Scientist: The starting design is a 65-residue minibinder against 3-isopropylmalate dehydratase from Betaproteobacteria, possibly just one domain of it.

Target: MEVYQVSSTNLIQLSGKAFVLGDHINTDLHCSSKYLPGKDALYVSKIAFEQASPGFANRVHELGGGILVAGENFGINSSREQATHILLLMNIRVILAKSFGRQFFRNAINNGIAVLECDTSQILEGEDLAIDFYAGTVVSSSGLRLQAKPLPPEIMKIVELGGLIPFLQKHPDWSFPA

Starting design: EVEYRVFDIPASELDELLDYYGDLELDSTNTDDIYIFRSADDPDLFIVVEPDEETGRARVLILRY

In silico complex, binder last:
């Protein structure tokens, strides 16, 4: 996981290694204890996404985090907030995908995970990505330059502060300044 | 786009307010007595509640994004 820098007026800029998954990743199945009775989030974080990409969790843990890259419908049919807690235990704070399940998208933002929609089809496993969340640009070590629609500034501030509750605690009038 | 409205109500009116938004689920809370509710039928909608036992009132945020 790369350390990002935050200024008083700027959005998060982050770099990290890409860990690639495919389409239609169900996070209730691959990143929760829904089908593993008696297992906690820490246990699941060590085996997350194994059936989608063998060795995924190990590779992420060996590097101390990274950027999850997926295809269509990441988090489809997924309601469990636990998936975001497990991703945070893996030091995954950024997800790029072609699209997201609507509920997962908001679960991520509310828990301080940045989510960006872009054409991820040519991002390679293990390459370095640099993301400018203000501009919505993604640049890869293989030479890709992708343009995503940036998150609205109000939403980006929620992510920067670690989620909705931390954001509201830092803004005691509960306003959403741009 | 973020749409939001913040207001206060008597805490005794919280159940009626939440019922207007249908079947809400408690999504998250923390040790600071801030509660986030969400609707399975409208995944864009969050209702945040902070009760204040000393005043008998609660602060409410209606949030869509």
């Amino acid at each position: 996981m790369e350390v990002y820098q935050v200024s008083s007026t700027n959005l998060i800029q982050l770099s990290g290694k890409a860990f690639v998954l495919g389409d239609h990743i169900n996070t209730d199945l691959h990143c929760s204890s829904k089908y593993l009775p008696g297992k906690d989030a820490l246990y699941v974080s060590k085996i997350a996404f194994e059936q989608a990409s063998p060795g995924f969790a190990n590779r992420v843990h060996e590097l101390g985090g990274g950027i999850l890259v997926a295809g269509e419908n990441f988090g489809i049919n997924s309601s469990r907030e636990q998936a975001t807690h497990i991703l945070l235990l893996m030091n995954i704070r950024v997800i790029l995908a072609k699209s997201f399940g609507r509920q997962f998208f908001r679960n991520a933002i509310n828990n301080g995970i940045a989510v960006l929609e872009c054409d991820t089809s040519q991002i390679l496993e293990g390459e370095d990505l640099a993301i400018d969340f203000y501009a919505g640009t993604v640049v890869s070590s293989s030479g890709l330059r992708l343009q995503a629609k940036p998150l609205p500034p109000e939403i980006m501030k929620i992510v920067e502060l670690g989620g909705l509750i931390p954001f509201l605690q830092k803004h005691p009038d509960w306003s959403f300044p741009a | 786009e973020v749409e939001y409205r913040v207001f206060d109500i008597p805490a005794s009116e919280l159940d009626e307010l939440l019922d207007y938004y249908g079947d809400l689920e408690l999504d998250s809370t923390n040790t600071d007595d801030i509660y986030i509710f969400r609707s399975a039928d409208d995944p864009d909608l969050f209702i945040v509640v902070e009760p204040d036992e000393e005043t008998g009132r609660a602060r409410v945020l209606i949030l869509r994004y």

How does it sit?

Colleague: Every structure and effect here is computed, with no binding measurements behind it. The binder's strands cover a hydrophobic patch formed by the target's Leu164, Ile165, Leu168, Trp174 and Phe176. Its loops reach the target's Glu81 and the helix carrying Arg102, Arg106 and Asn107.

Scientist: If the Leu61Lys variant were made, would it lose grip on the target?

Colleague: Yes, its predicted grip loosens. The binder's Leu61, on strand 4, lies against the target's Leu168, Trp174 and Phe176. Lysine gives those up for a hydrogen bond to the target's Pro172 backbone, apparently poor compensation for the hydrophobic contact.

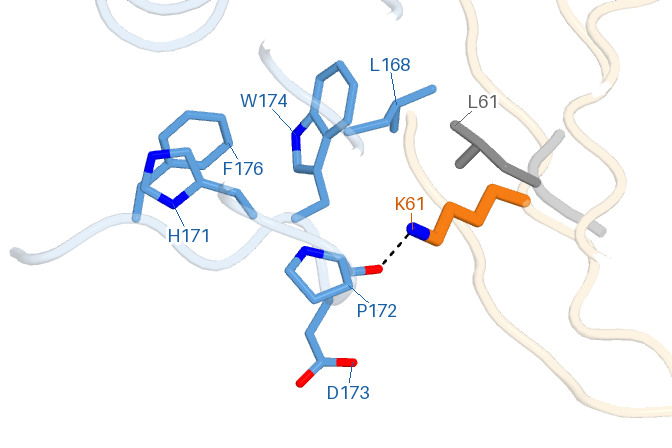
Leu61Lys near the target's Leu168, Pro172, Trp174 and Phe176, with the old side chain gray, the new one orange and target residues blue. These views use one predicted model apiece and draw its polar contacts as dashes; the discussion ignores those that don't recur across predictions.

Scientist: Does Asp27Ser compromise binding?

Colleague: No, it's a predicted improvement. The binder's loop residue Asp27 puts a negative charge beside the target's Glu81. Serine hydrogen-bonds to that glutamate instead, probably turning repulsion into attraction. This becomes the working design.

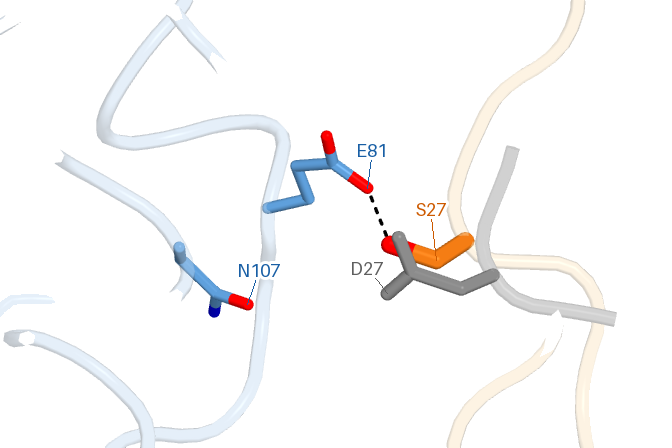
Asp27Ser with the target's Glu81 and Asn107.

Scientist: Is Ala40Leu worth pursuing for binding?

Colleague: Not for binding; the prediction is about the same. The binder's Ala40, in a loop, only grazes the target's Gln103, and leucine finds no lasting partner. Alanine stays.

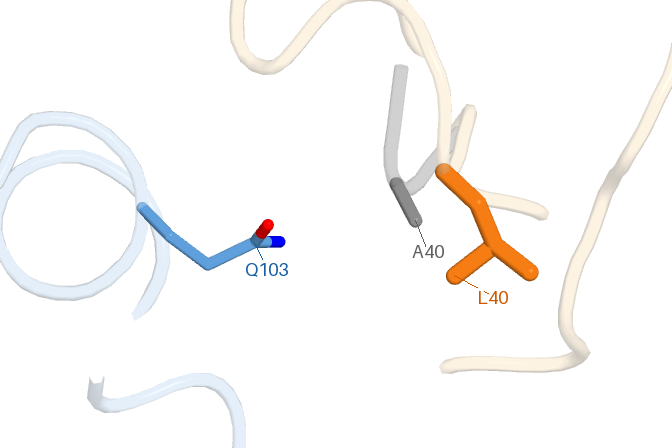
Ala40Leu with the target's Gln103.

Scientist: Would Arg38Glu/Leu63Ile lose grip?

Colleague: Yes, it's expected to hold less tightly. The binder's loop residue Arg38 hydrogen-bonds to the target's Asn107 and Ser79 backbone, while glutamate bonds to Gln103 instead. On strand 4, isoleucine keeps Leu63's contact with the target's Phe176 but loses Leu164. Either edit could be responsible.

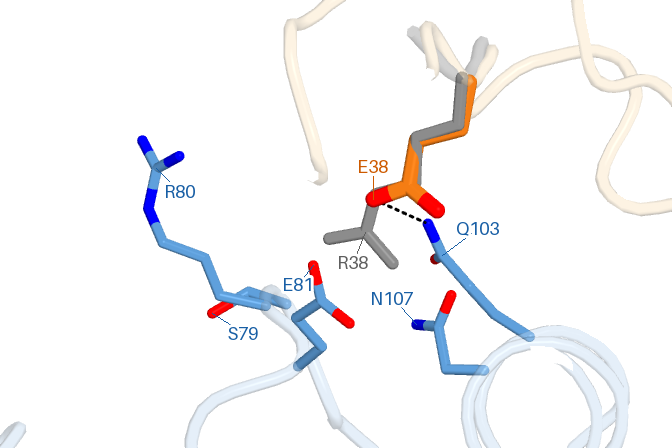
Arg38Glu with the target's Ser79, Glu81, Gln103 and Asn107.

Scientist: Does Ile34His compromise binding relative to the working design?

Colleague: Yes, by the prediction it does. The binder's Ile34, in a loop, touches the target's Ile165, Gln169 and Trp174. Histidine loses Gln169, as does the binder's Asp32, though new bonds form to the target's Glu81. A polar ring may suit this largely hydrophobic spot less well.

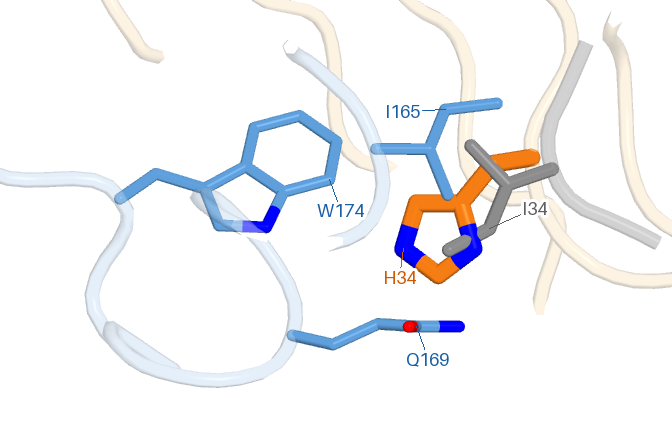
Ile34His with the target's Ile165, Gln169 and Trp174.

Scientist: Is Arg59Phe worth pursuing?

Colleague: No, its predicted binding is far worse. The binder's Arg59, on strand 4, rests against the target's Trp174 and hydrogen-bonds to the Pro172 backbone. Phenylalanine still touches the tryptophan but cannot make that bond, which may be an anchor. The binder's Val2 and Tyr4 also lose interactions with the target's Phe176.

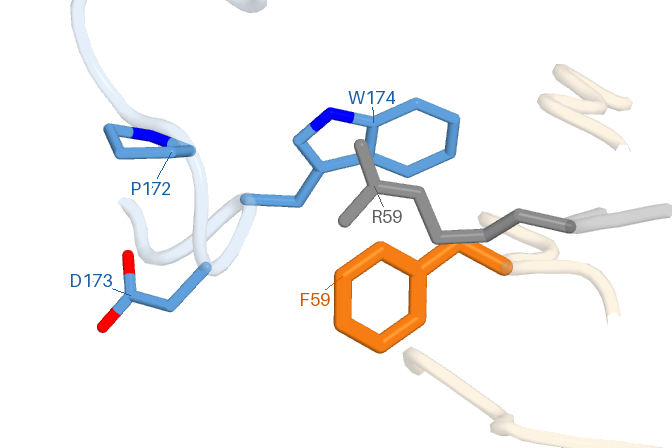
Arg59Phe with the target's Pro172, Asp173 and Trp174.

Scientist: Would Phe46Ile weaken the hold?

Colleague: No, the modelled grip tightens. The binder's Phe46, on strand 3, touches the target's Arg106 and Asn110. Isoleucine keeps only Arg106, and the binder's Asp44 now nestles against that arginine too. Perhaps a smaller side chain fits more comfortably, though the contacts alone don't explain the gain. The working design takes Ile46.

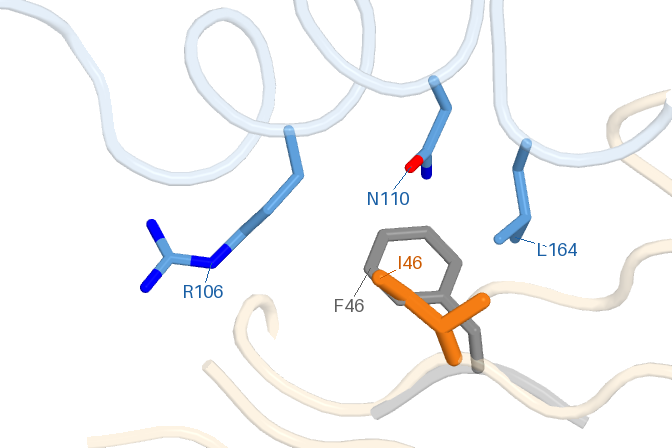
Phe46Ile with the target's Arg106, Asn110 and Leu164.

Scientist: Does Asp44Phe compromise binding?

Colleague: No, it roughly matches the working design in the prediction. The binder's loop residue Asp44 forms salt bridges with the target's Arg102 and Arg106. Phenylalanine lies against both instead, and an aromatic face beside arginine may make up for the lost charge pairing. Aspartate stays.

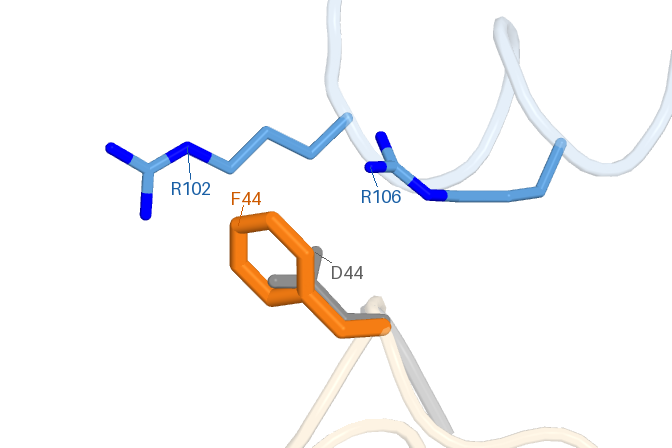
Asp44Phe with the target's Arg102 and Arg106.

Scientist: Is Ser27Asn worth pursuing?

Colleague: Not for binding; the computed result hardly moves, so serine stays. Asparagine touches the target's Glu81 without serine's hydrogen bond, while the binder's Arg38 and Ser39 gain bonds to the target's Gln103. That suggests shedding the charge at 27 matters more than the particular bond.

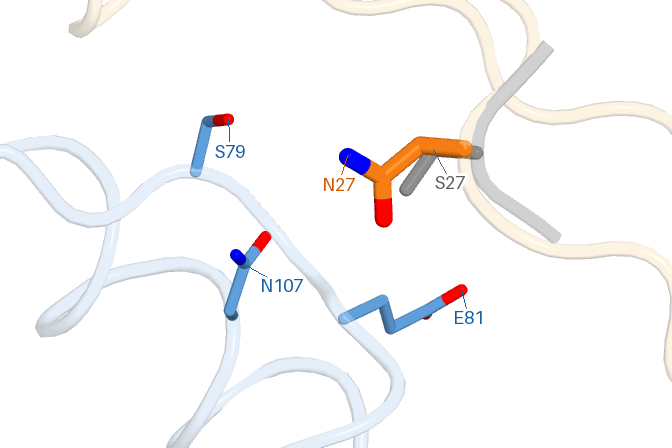
Ser27Asn with the target's Ser79, Glu81 and Asn107.

Scientist: Would Tyr65Trp lose grip?

Colleague: Yes, the predicted hold is looser. The binder's last residue, Tyr65, lies against the target's Arg106, Ile109 and Ile155 and hydrogen-bonds to Asn110. Tryptophan keeps the packing and a backbone bond to Arg106 but loses the Asn110 bond. Its bulk may also disturb the binder's Asp44 and Ile46, which no longer press against Arg106.

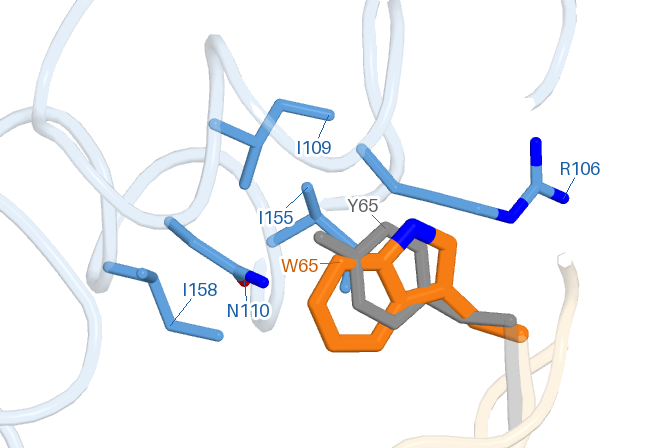
Tyr65Trp with the target's Arg106, Ile109, Asn110 and Ile155.

Scientist: Does Ile46Trp/Tyr65Arg compromise binding?

Colleague: Yes, severely, according to the prediction. Both original binder residues touch the target's Arg106, so crowding from tryptophan or repulsion from a new arginine is plausible. But this variant can't be placed reliably on the target, and neither edit can be singled out.

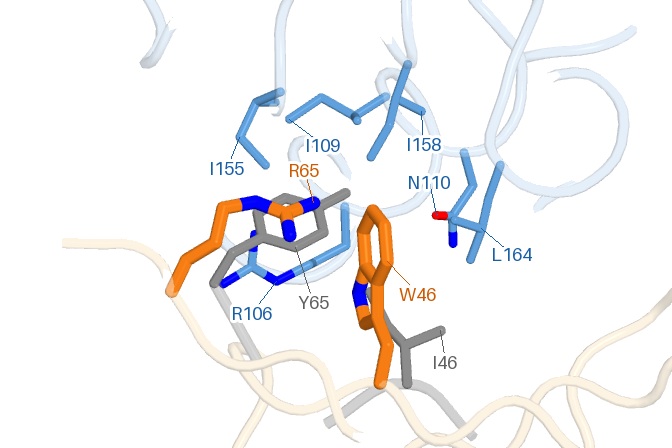
Ile46Trp/Tyr65Arg with the target's Arg106, Ile109, Asn110 and Ile155.

Scientist: Is Asn30Leu/Arg38Asn worth pursuing?

Colleague: No, it's expected to bind far worse. Leucine loses the contact that the binder's loop residue Asn30 makes with the target's Ile165. Asparagine, shorter than Arg38, only brushes the target's Gln103 and Asn107, without the hydrogen bond. The binder's Leu61 and Leu63 also lose some hydrophobic contact. The edits' separate shares are unknown.

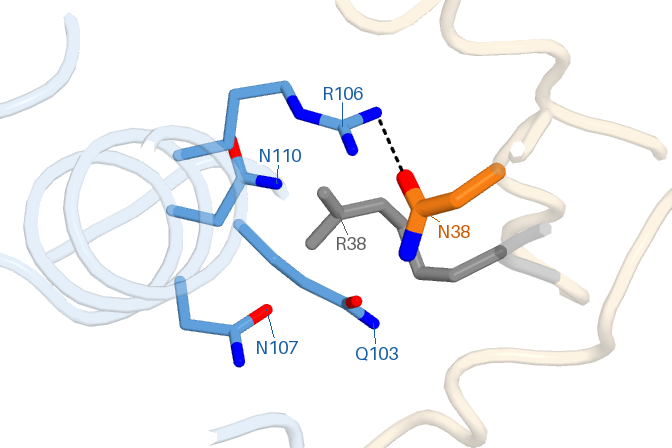
Arg38Asn with the target's Gln103, Arg106, Asn107 and Asn110.

Scientist: Would Arg59Ala lose grip?

Colleague: Yes, its computed grip loosens greatly. Alanine still touches the target's Trp174, but the bond to the Pro172 backbone goes. Since a small side chain and an aromatic one both fare badly, arginine's combination of reach and hydrogen bonding probably matters.

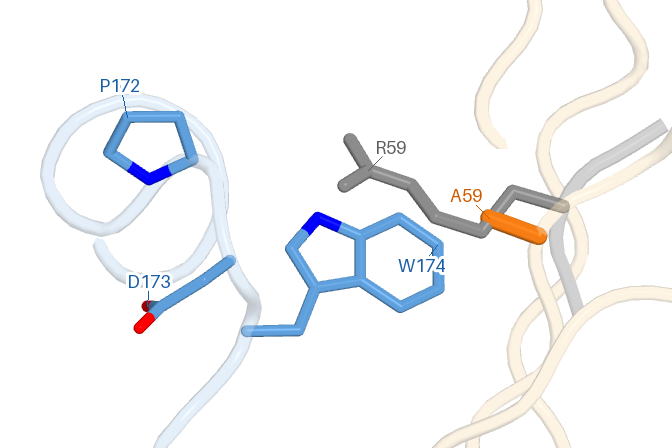
Arg59Ala with the target's Pro172, Asp173 and Trp174.

Scientist: Does Asp32Asn compromise binding?

Colleague: No, it's predicted to be about level. In the working design, this binder loop position only skims the target's Gln169, and so does asparagine. The charge seems unimportant, and aspartate stays.

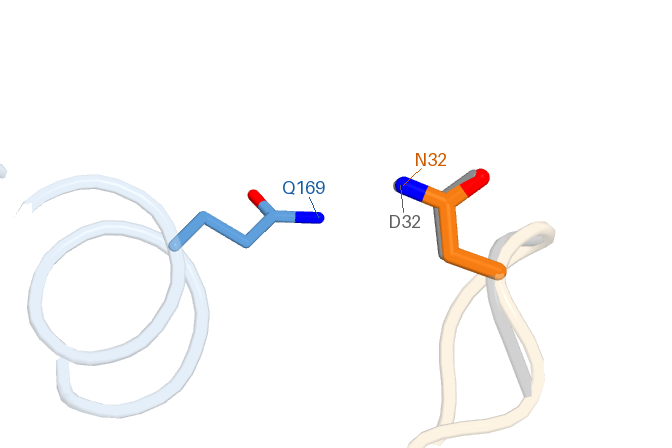
Asp32Asn with the target's Gln169.

Scientist: Is Val60Ala worth pursuing?

Colleague: Not for binding, which is essentially unchanged in the model. Either residue at this strand 4 position hardly meets the target's Trp174. Neighbouring side chains along a strand point opposite ways, so it probably faces away from the surface that the binder's Arg59 and Leu61 engage. Valine stays.

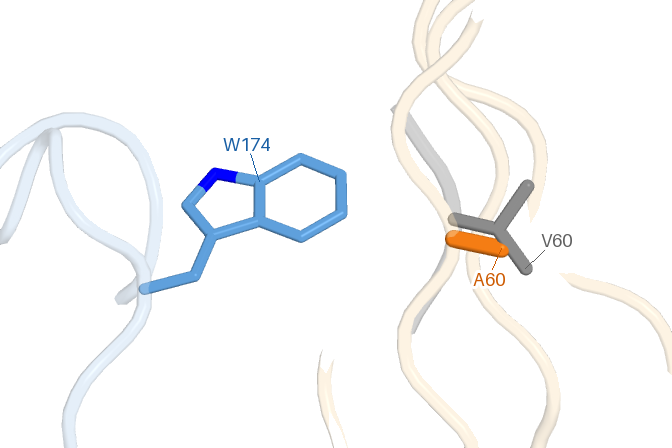
Val60Ala with the target's Trp174.

Scientist: Would Glu50Ile weaken the hold?

Colleague: Yes, the predicted grip is far weaker. The binder's Glu50, on strand 3, lies against the target's Trp174. Isoleucine might seem a natural partner for tryptophan, but the variant has no dependable modelled position, so contacts can't explain the loss.

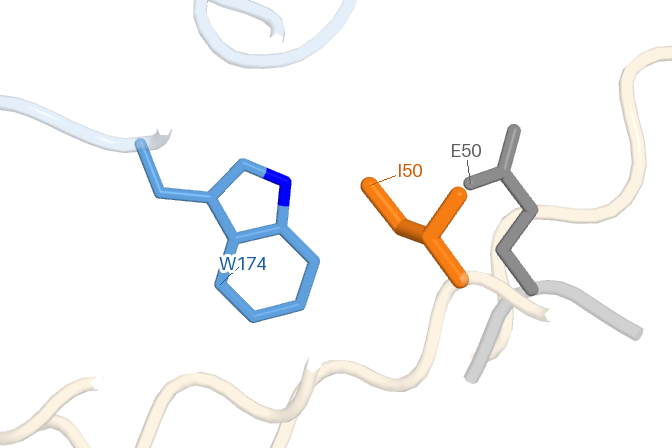
Glu50Ile with the target's Trp174.

Scientist: Does Ser28Asp/Val48Ala compromise binding?

Colleague: No, it's a predicted improvement. The binder's Ser28 scarcely reaches the target, whereas aspartate lies against the target's Glu81 and bonds to it through the backbone, despite their like charges. The binder's Thr29 gains hydrogen bonds to the target's Glu81 and Asn111. On strand 3, alanine keeps Val48's contact with the target's Trp174 but loses Leu168. A better-seated loop may outweigh the lost packing, but neither edit is isolated. Both join the working design.

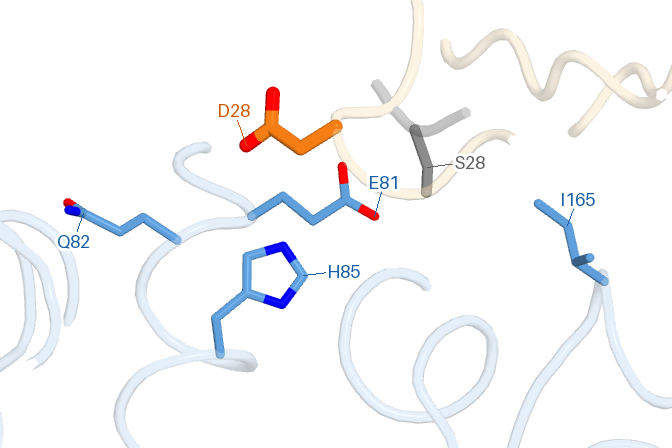
Ser28Asp with the target's Glu81, Gln82, His85 and Ile165.

Scientist: Is Ile34Leu/Arg38Leu worth pursuing?

Colleague: No, it's modelled to bind worse. Leucine at 34 keeps the target's Leu168 and Trp174 and adds Ile165. Leucine at 38 loses arginine's hydrogen bonds to the target's Ser79 and Asn107 and its contact with Glu81. That makes 38 the likelier cause, though the pairing leaves it unproven.

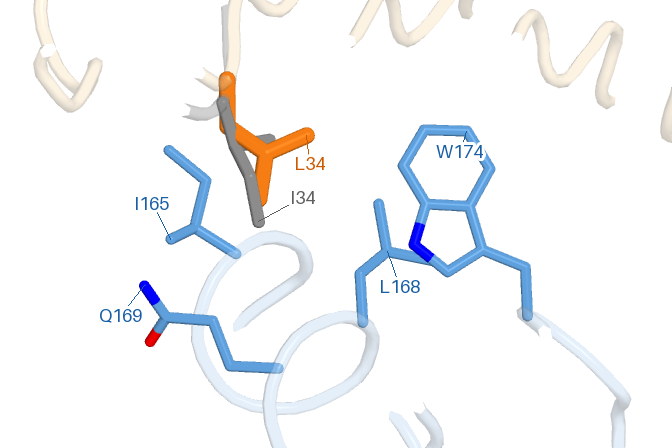
Ile34Leu with the target's Ile165, Leu168, Gln169 and Trp174.

Scientist: Which design comes out best overall?

Colleague: The one carrying Asp27Ser/Ser28Asp/Phe46Ile/Val48Ala. It's predicted to bind far better than the start, with a confidently modelled interface.

Final design: EVEYRVFDIPASELDELLDYYGDLELSDTNTDDIYIFRSADDPDLIIAVEPDEETGRARVLILRY

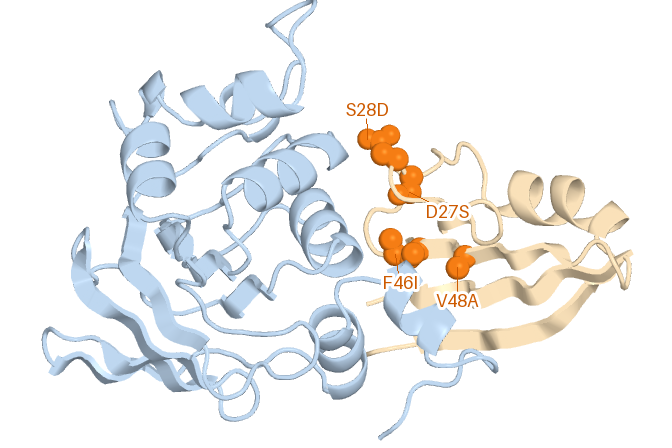
The final complex, with the target pale blue, the binder pale orange and side chains that differ from the start as orange spheres.

Scientist: So what does this target want from a binder?

Colleague: The predictions favor hydrophobic cover for the target's Leu164, Ile165, Leu168, Trp174 and Phe176, supplied by the binder's Ile34, Ile36, Leu61 and Leu63. They disfavor lysine at 61 and histidine at 34. Yet the target's Trp174 doesn't simply want more hydrophobic partners: keep the binder's Glu50, and Arg59 with its bond to the target's Pro172 backbone.

Around the target's Arg106, they favor isoleucine over phenylalanine at binder position 46 and tyrosine over tryptophan at 65, while 44 accepts aspartate or phenylalanine. Near the target's Glu81, they favor a neutral polar residue at 27 and hydrogen bonds from the adjoining loop. Aspartate is best avoided at 27, though it's favored at 28 together with Ala48. The binder's Arg38 looks worth keeping, since every variant replacing it fares worse, albeit always with a second edit. Binder positions 32, 40 and 60 offer little predicted gain from the edits tried.